# Side-chain swaps in a nanobody against a Paenibacillus protein

The target is an FeS cluster biogenesis domain-containing protein from Paenibacillus.

Target sequence: MYIHLTDAAAERLSSYDLAEGERFRLVYDAEGCGCAVSGVAALWLTNAPESDEREAQTNVGNVSIAYLQRHEVFFEDRLRLDYNPERRAFRLSSNGQIYGNGIDVIDRRAALRTPADAPR

Starting nanobody (VHH), numbered sequentially along the chain: EVQLVESGGGLVQPGGSLRLSCAASGFTVEDYGISWVRQAPGKGLEWIGRIGISGKTKYNPSLQSLVTISRDNSKNTLYLQMNSLRAEDTATYYCARGYGTDIEGLLYWGQGTTVTVSS

Co-folded model of the target and the binder:
Amino acid sequence: MYIHLTDAAAERLSSYDLAEGERFRLVYDAEGCGCAVSGVAALWLTNAPESDEREAQTNVGNVSIAYLQRHEVFFEDRLRLDYNPERRAFRLSSNGQIYGNGIDVIDRRAALRTPADAPR
Amino acid sequence: EVQLVESGGGLVQPGGSLRLSCAASGFTVEDYGISWVRQAPGKGLEWIGRIGISGKTKYNPSLQSLVTISRDNSKNTLYLQMNSLRAEDTATYYCARGYGTDIEGLLYWGQGTTVTVSS
């Protein structure tokens, strides 16, 4: 999977202060669609690895986007990710279609356990 | 329109301190990563450091002990605090917005402010 980042998209993603083990993940979210049969493209900020996680190729060396191999069938091989700063939203597209025009970064990071959070 | 305007440059004695300002317009400073960069006379660009969305800073390891980047969101302004200045810190100082952790990927540049460190 190849994702071309516009300067605006690369700038927005690079502005996040990612900790070690944190990454962006392109997902196909079947639960986010209200229309019953189709999912939506989403961007997750995650710190939880998946066994079928793969790294997408991009045009920007300091910005990494992962995807799940099981979701690859829902996307074309060559994608474009843009960012609209006025709407504060990403647009994911290919030459043939628009996958999403109001994509937000969704924070899916798990909190670290502390002694106060330990089960009793 | 995105604009960045540096100020606060001038003549300072060796060992002195100086705070530079970067006033931003056309965008909110807390929504983007912004870097400080300098260029000494006759030399290339040197990346100083960057402040990200959360306010976390990253610095060039060779300058880390001498500089501090901060942000005042109410004034839409960034600062570069420089301490223990030496003649080799004489340069034009720029703020720049973009995705680079070096000079590549810096998209919007100010005109710069000149700092001269001399007796």

All structures and outcomes here are computed predictions, and none has been confirmed by experiment.

## K56->N

The first mutant shortens binder K56, a CDR2 lysine that rests against target D17, to a neutral asparagine. Predicted binding is essentially unchanged, and the starting design remains the parent sequence. N56 only grazes D17, and binder Y99 loses its hydrogen bonds to target D7 and N62. A positive charge at position 56 appears dispensable despite the neighboring acid.

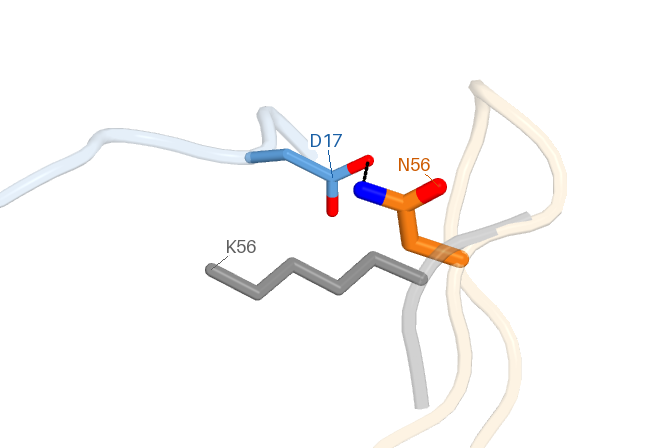
K56->N beside target D17, with the old side chain in gray, the new one in orange and the target in blue. Throughout, dashed lines are the polar contacts of just the one model drawn; the text follows the consensus of the predictions, so the two can differ.

## I53->N and L107->K

Binder I53 in CDR2 lies against target S15 and Y16 and shares a backbone-to-backbone hydrogen bond with S15, while binder L107 in CDR3 touches target D7. Swapping them for asparagine and lysine, respectively, is computed to be unfavorable, and neither swap is kept. The mutant cannot be placed reliably on the target. Lost nonpolar packing is a plausible cause, but either position could be responsible.

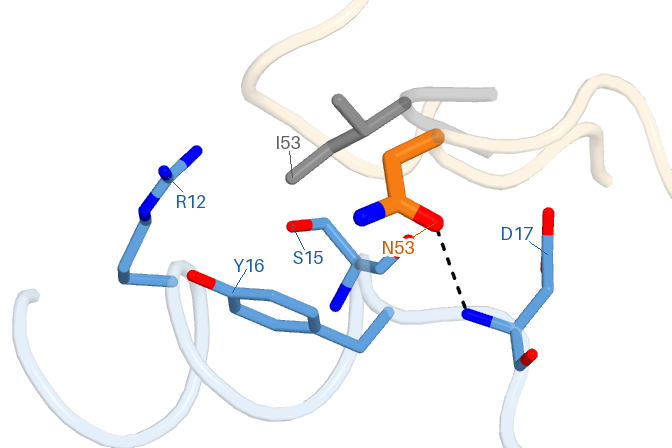
I53->N with target R12, S15, Y16 and D17.

## G33->A

Binder G33 in CDR1, which makes only glancing contact with target S15, becomes alanine. The mutant is predicted to bind better and becomes the parent sequence. A33 nestles against S15 and hydrogen-bonds to it through the backbone, and the backbone of binder I53 gains a bond to target D17. The added methyl group probably fills a small gap beside the target helix, and may also steady the loop.

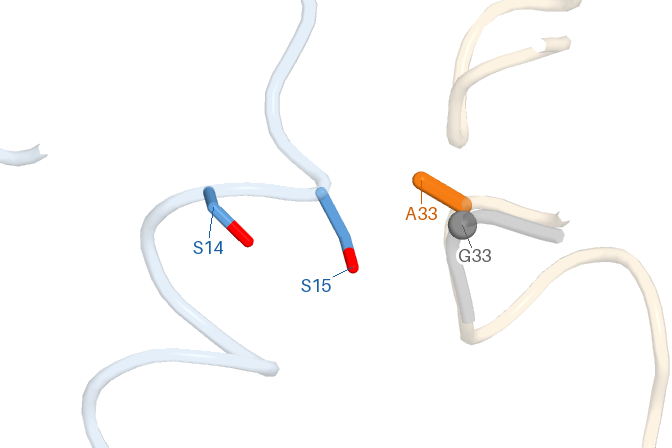
G33->A beside target S14 and S15.

## I53->W and K56->H

Tryptophan replaces binder I53, which contacts target S15, Y16 and now D17, and histidine replaces binder K56, which leans on D17. This mutant scores far below the parent sequence and is set aside. No dependable model of the complex emerges. Because position 56 tolerates asparagine, suspicion falls on the bulky indole at 53, although the histidine may also contribute.

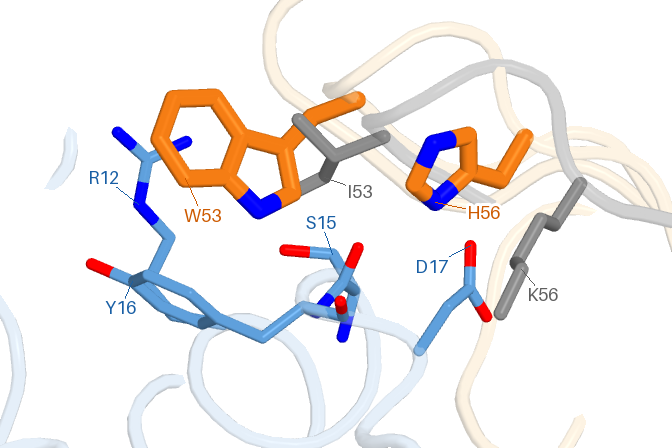
I53->W and K56->H with target R12, S15, Y16 and D17.

## G52->F and K56->N

Binder G52 in CDR2 scarcely reaches target S15 and D17, and binder K56 rests on D17. With phenylalanine at 52 and asparagine at 56, predicted binding is greatly improved, and both swaps enter the parent sequence.

F52 lies against target Y16 and D17, while N56 both touches and hydrogen-bonds to D17. Binder K58 gains a salt bridge to D17, and binder R50 shifts its hydrogen bond from the backbone of target S14 to the side chain. The backbones of binder I53 and S54 give up their bonds to D17.

The ring likely supplies a packing surface that glycine lacks. K56->N alone makes little difference in the starting design, which points toward F52, but the swaps may cooperate, since N56 bonds to D17 in this setting.

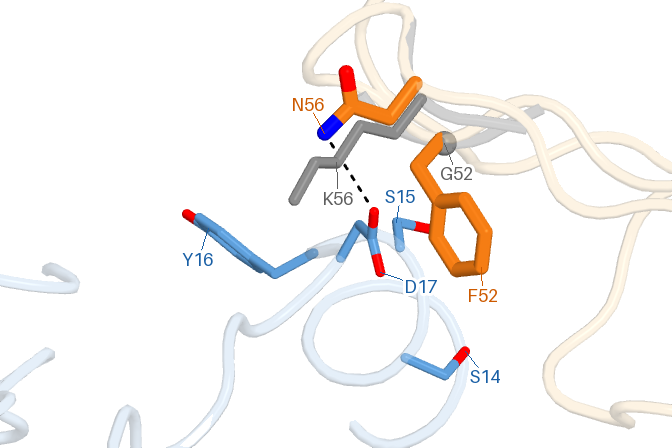
G52->F and K56->N with target S14, S15, Y16 and D17.

## I34->L and K58->S

Binder I34, which has no lasting contact with the target, becomes leucine, and binder K58, the salt-bridge partner of target D17, becomes serine. The pair is predicted to bind worse and is dropped. Neither new residue holds a contact with the target, though binder S54 and Y99 gain hydrogen bonds to target D17 and D7, respectively. The missing charge pair is the likeliest cost, but an internal effect of L34 cannot be excluded.

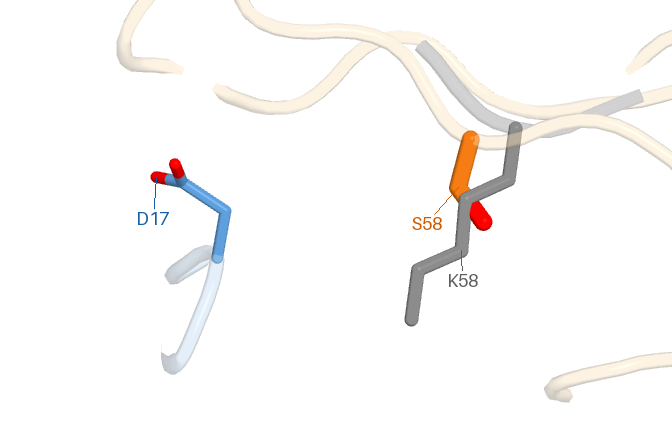
K58->S near target D17.

## T101->S

Serine takes the place of binder T101, a CDR3 residue that sits against target N62. The mutant scores about level with the parent sequence, which keeps its threonine. Lacking the methyl group, S101 merely brushes N62, so this small contact seems to contribute little.

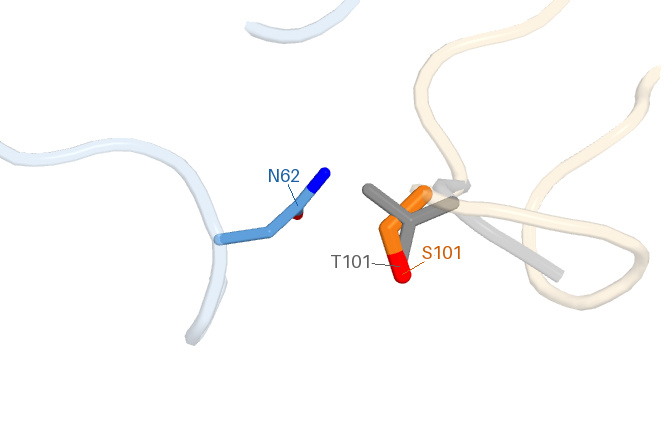
T101->S beside target N62.

## Y32->H

Binder Y32 in CDR1 lies against target E11 and is swapped for histidine. The computed effect is about neutral, and tyrosine stays. H32 hydrogen-bonds to E11, but the backbone bonds from binder A33 to target S15 and from binder G98 to E11 disappear, as does the contact of binder T101 with target N62. The new polar interaction may roughly offset these losses.

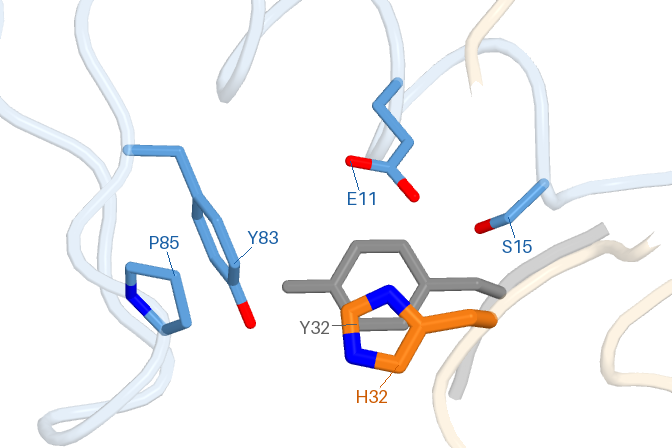
Y32->H with target E11, S15, Y83 and P85.

## F52->K

Lysine replaces binder F52, whose ring covers target Y16 and D17. Predicted binding is sharply reduced, so F52 is retained. K52 touches target S15 and D17 and hydrogen-bonds to the backbone of Y16, but forms no salt bridge. Binder R50 loses its bond to target S14 and binder K58 its bridge to D17, while binder Y99 gains a bond to target D7. A flexible, charged chain apparently cannot support the surrounding contacts as the flat ring does.

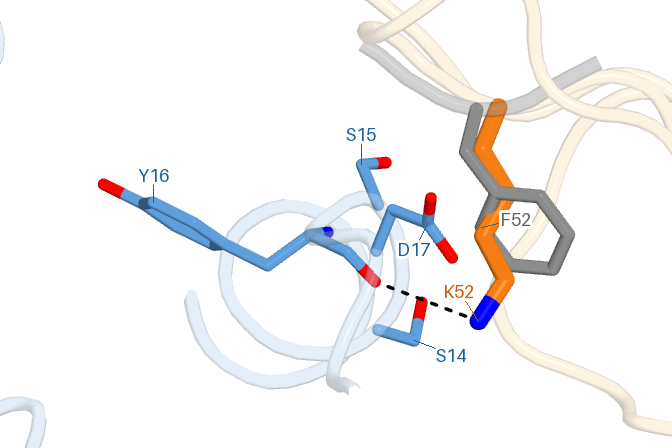
F52->K with target S14, S15, Y16 and D17.

## I53->Y and G98->K

Binder I53, seated on target S15 and Y16, becomes tyrosine, and binder G98 in CDR3, whose backbone bonds to target E11, becomes lysine. The combination is computed to be strongly unfavorable and is discarded. Its placement on the target is too uncertain to yield contacts. Both swaps add bulk where the binder backbone approaches the target closely, so crowding at either site is plausible.

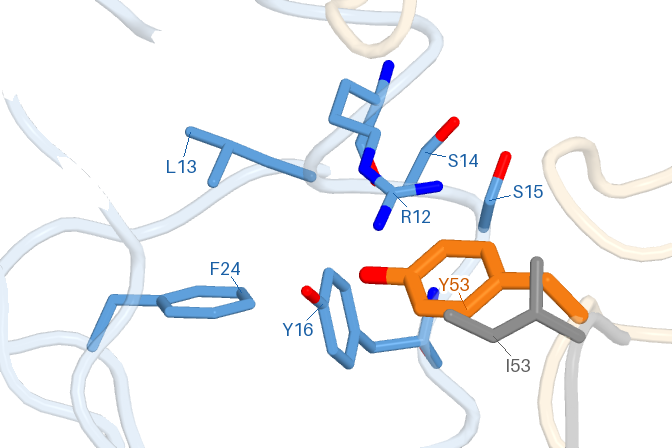
I53->Y, laid onto the pose of the parent sequence, with target R12, L13, S14, S15, Y16 and F24.

## F52->R

Here binder F52, packed against target Y16 and D17, is exchanged for arginine. The mutant is predicted to bind much worse, and the parent sequence stands. There is no reliable pose to inspect. Together with the lysine result, this suggests that a large side chain is not enough, and that a positive charge near D17 does not substitute for aromatic packing.

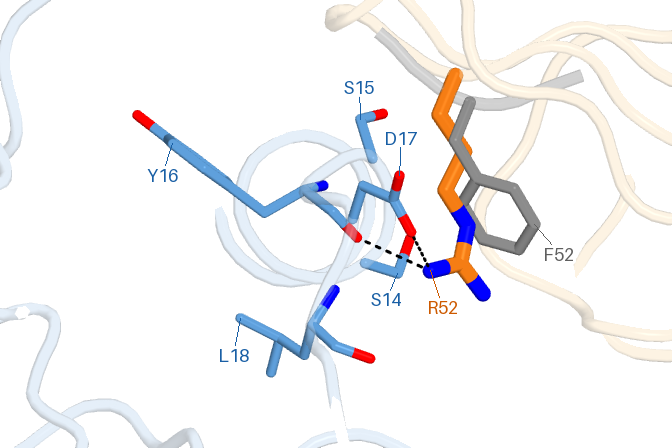
F52->R with target S14, S15, Y16, D17 and L18.

## T28->R and Y108->N

Binder T28 in CDR1, with no persistent target contact, becomes arginine, and binder Y108 in CDR3, which just skims target E11, becomes asparagine. The mutant scores above the parent sequence and replaces it. R28 sits near target R88, a pairing of like charges that would ordinarily repel, and N108 makes no lasting contact. The contacts do not explain the gain, and neither swap can be credited separately.

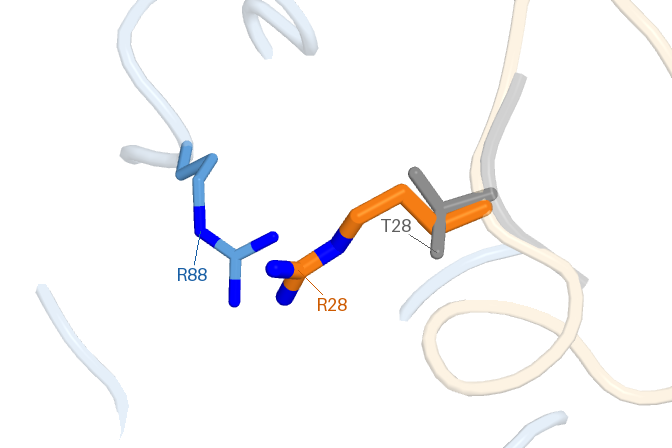
T28->R near target R88.

## R97->H

Binder R97 in CDR3 forms a salt bridge with target E11. With histidine in its place, predicted binding is greatly reduced, and arginine is kept. H97 still touches E11 and hydrogen-bonds to it, but histidine is shorter and mostly uncharged at neutral pH. The position therefore seems to need the charge pairing that arginine provides.

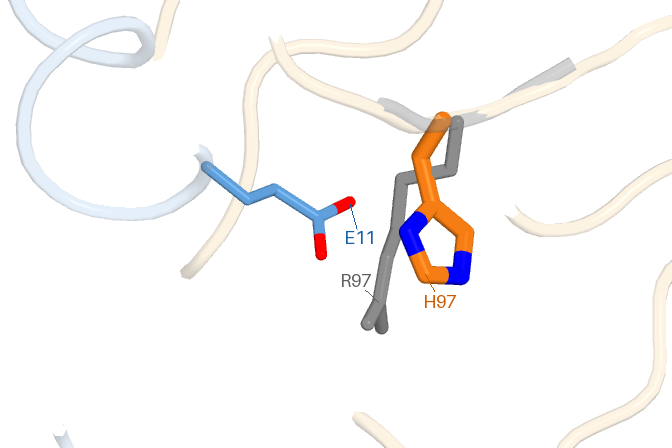
R97->H beside target E11.

## F52->G and N56->K

This mutant restores the starting residues at binder F52, which touches target Y16 and D17, and binder N56, which hydrogen-bonds to D17. It scores below the parent sequence, so F52 and N56 remain. G52 hardly meets the target, K56 rests on D17 without the hydrogen bond, and binder K58 loses its salt bridge. The earlier backbone-mediated bonds of binder R50, I53 and S54 return, but apparently do not make up for the ring and the side-chain bonds around D17.

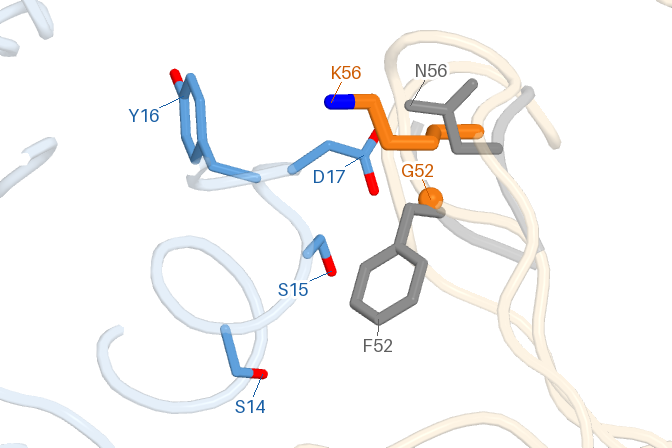
F52->G and N56->K with target S14, S15, Y16 and D17.

## I53->L and G100->V

Leucine replaces binder I53 against target S15 and Y16, and valine replaces binder G100, which lightly touches target N62. The result is computed to be highly unfavorable, and neither swap is carried forward. L53 preserves the isoleucine's contacts, and V100 gains packing against N62, so the contacts leave the loss unexplained. Valine may strain a loop conformation that suits glycine, or leucine's different branching may fit less well.

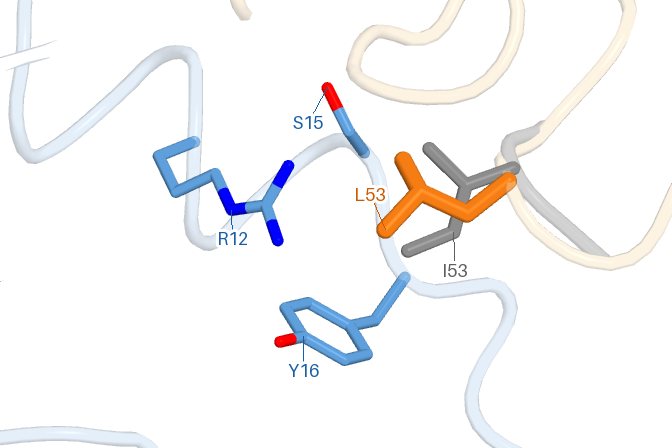
I53->L with target R12, S15 and Y16.

## F52->S and N56->R

Binder F52, lying on target Y16 and D17, becomes serine, while binder N56, bonded to D17, becomes arginine. The mutant scores far below the parent sequence and is not adopted. S52 touches D17 but not Y16, and R56 bonds to the backbone of D17 and reaches target A19. Binder R50 takes over the salt bridge to D17 from binder K58. Loss of the ring is again a likely cause, and the long arginine may add to the penalty.

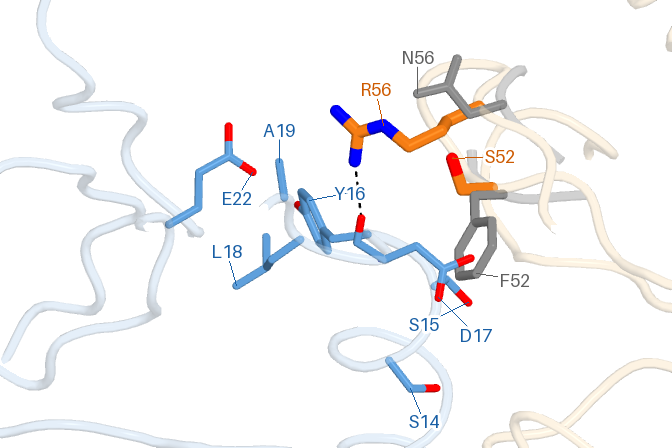
F52->S and N56->R with target S14 through A19 and E22.

## G98->R and L107->V

Arginine replaces binder G98, whose backbone bonds to target E11, and valine replaces binder L107, which contacts target D7 and E11. Predicted binding is much reduced, and the parent sequence is retained. The nanobody adopts a different pose, with R98 bonding to the backbone of target G39 and V107 against target V37 and S38. The original pose may lack room for a long side chain at 98, consistent with the mutant containing G98->K, but neither mutant isolates that position.

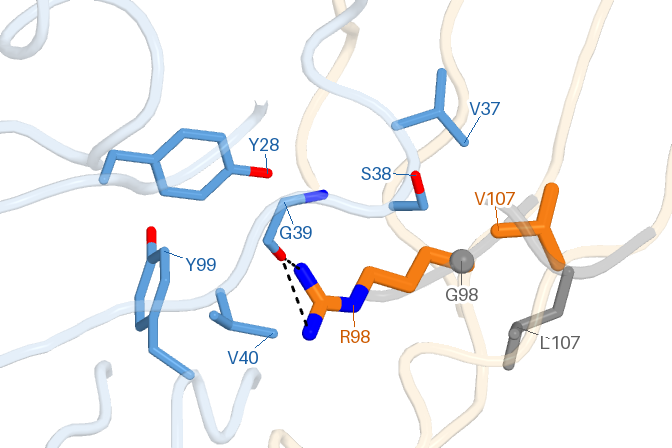
G98->R and L107->V, with the old binder laid onto the new pose, near target Y28, V37, S38, G39, V40 and Y99.

## The design with T28->R, G33->A, G52->F, K56->N and Y108->N

The best design overall carries these five swaps: EVQLVESGGGLVQPGGSLRLSCAASGFRVEDYAISWVRQAPGKGLEWIGRIFISGNTKYNPSLQSLVTISRDNSKNTLYLQMNSLRAEDTATYYCARGYGTDIEGLLNWGQGTTVTVSS

It is predicted to bind far better than the starting nanobody, and its interface is modelled with moderate confidence.

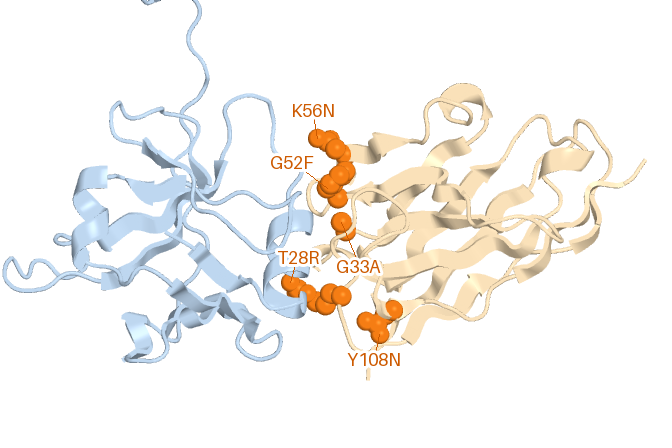
The whole final complex, with the target in pale blue, the binder in pale orange and the side chains that differ from the start as orange spheres.

## What this target wants from a binder

Along target S14 to D17, the predictions favor close packing bordered by polar side chains. On the binder, that means a small alanine at 33, an aromatic ring at 52 and isoleucine at 53, with R50 bonding to S14, and neutral N56 and positive K58 engaging D17.

At target E11, they favor a salt bridge from binder R97, next to the backbone bond of G98. Binder Y99 and L107 cover the helix around target D7 and E11, and binder D31 pairs with target R88, although Y99 and D31 are never varied. Binder positions 32 and 101 tolerate histidine and serine, respectively, and R28 with N108 is favored as a pair for no evident reason.

The predictions argue most directly against lysine or arginine at binder position 52 and histidine at 97. With less certainty, because the swaps come in pairs, they also discourage replacing binder I53 or L107, removing the charge of K58, and enlarging G98 or G100.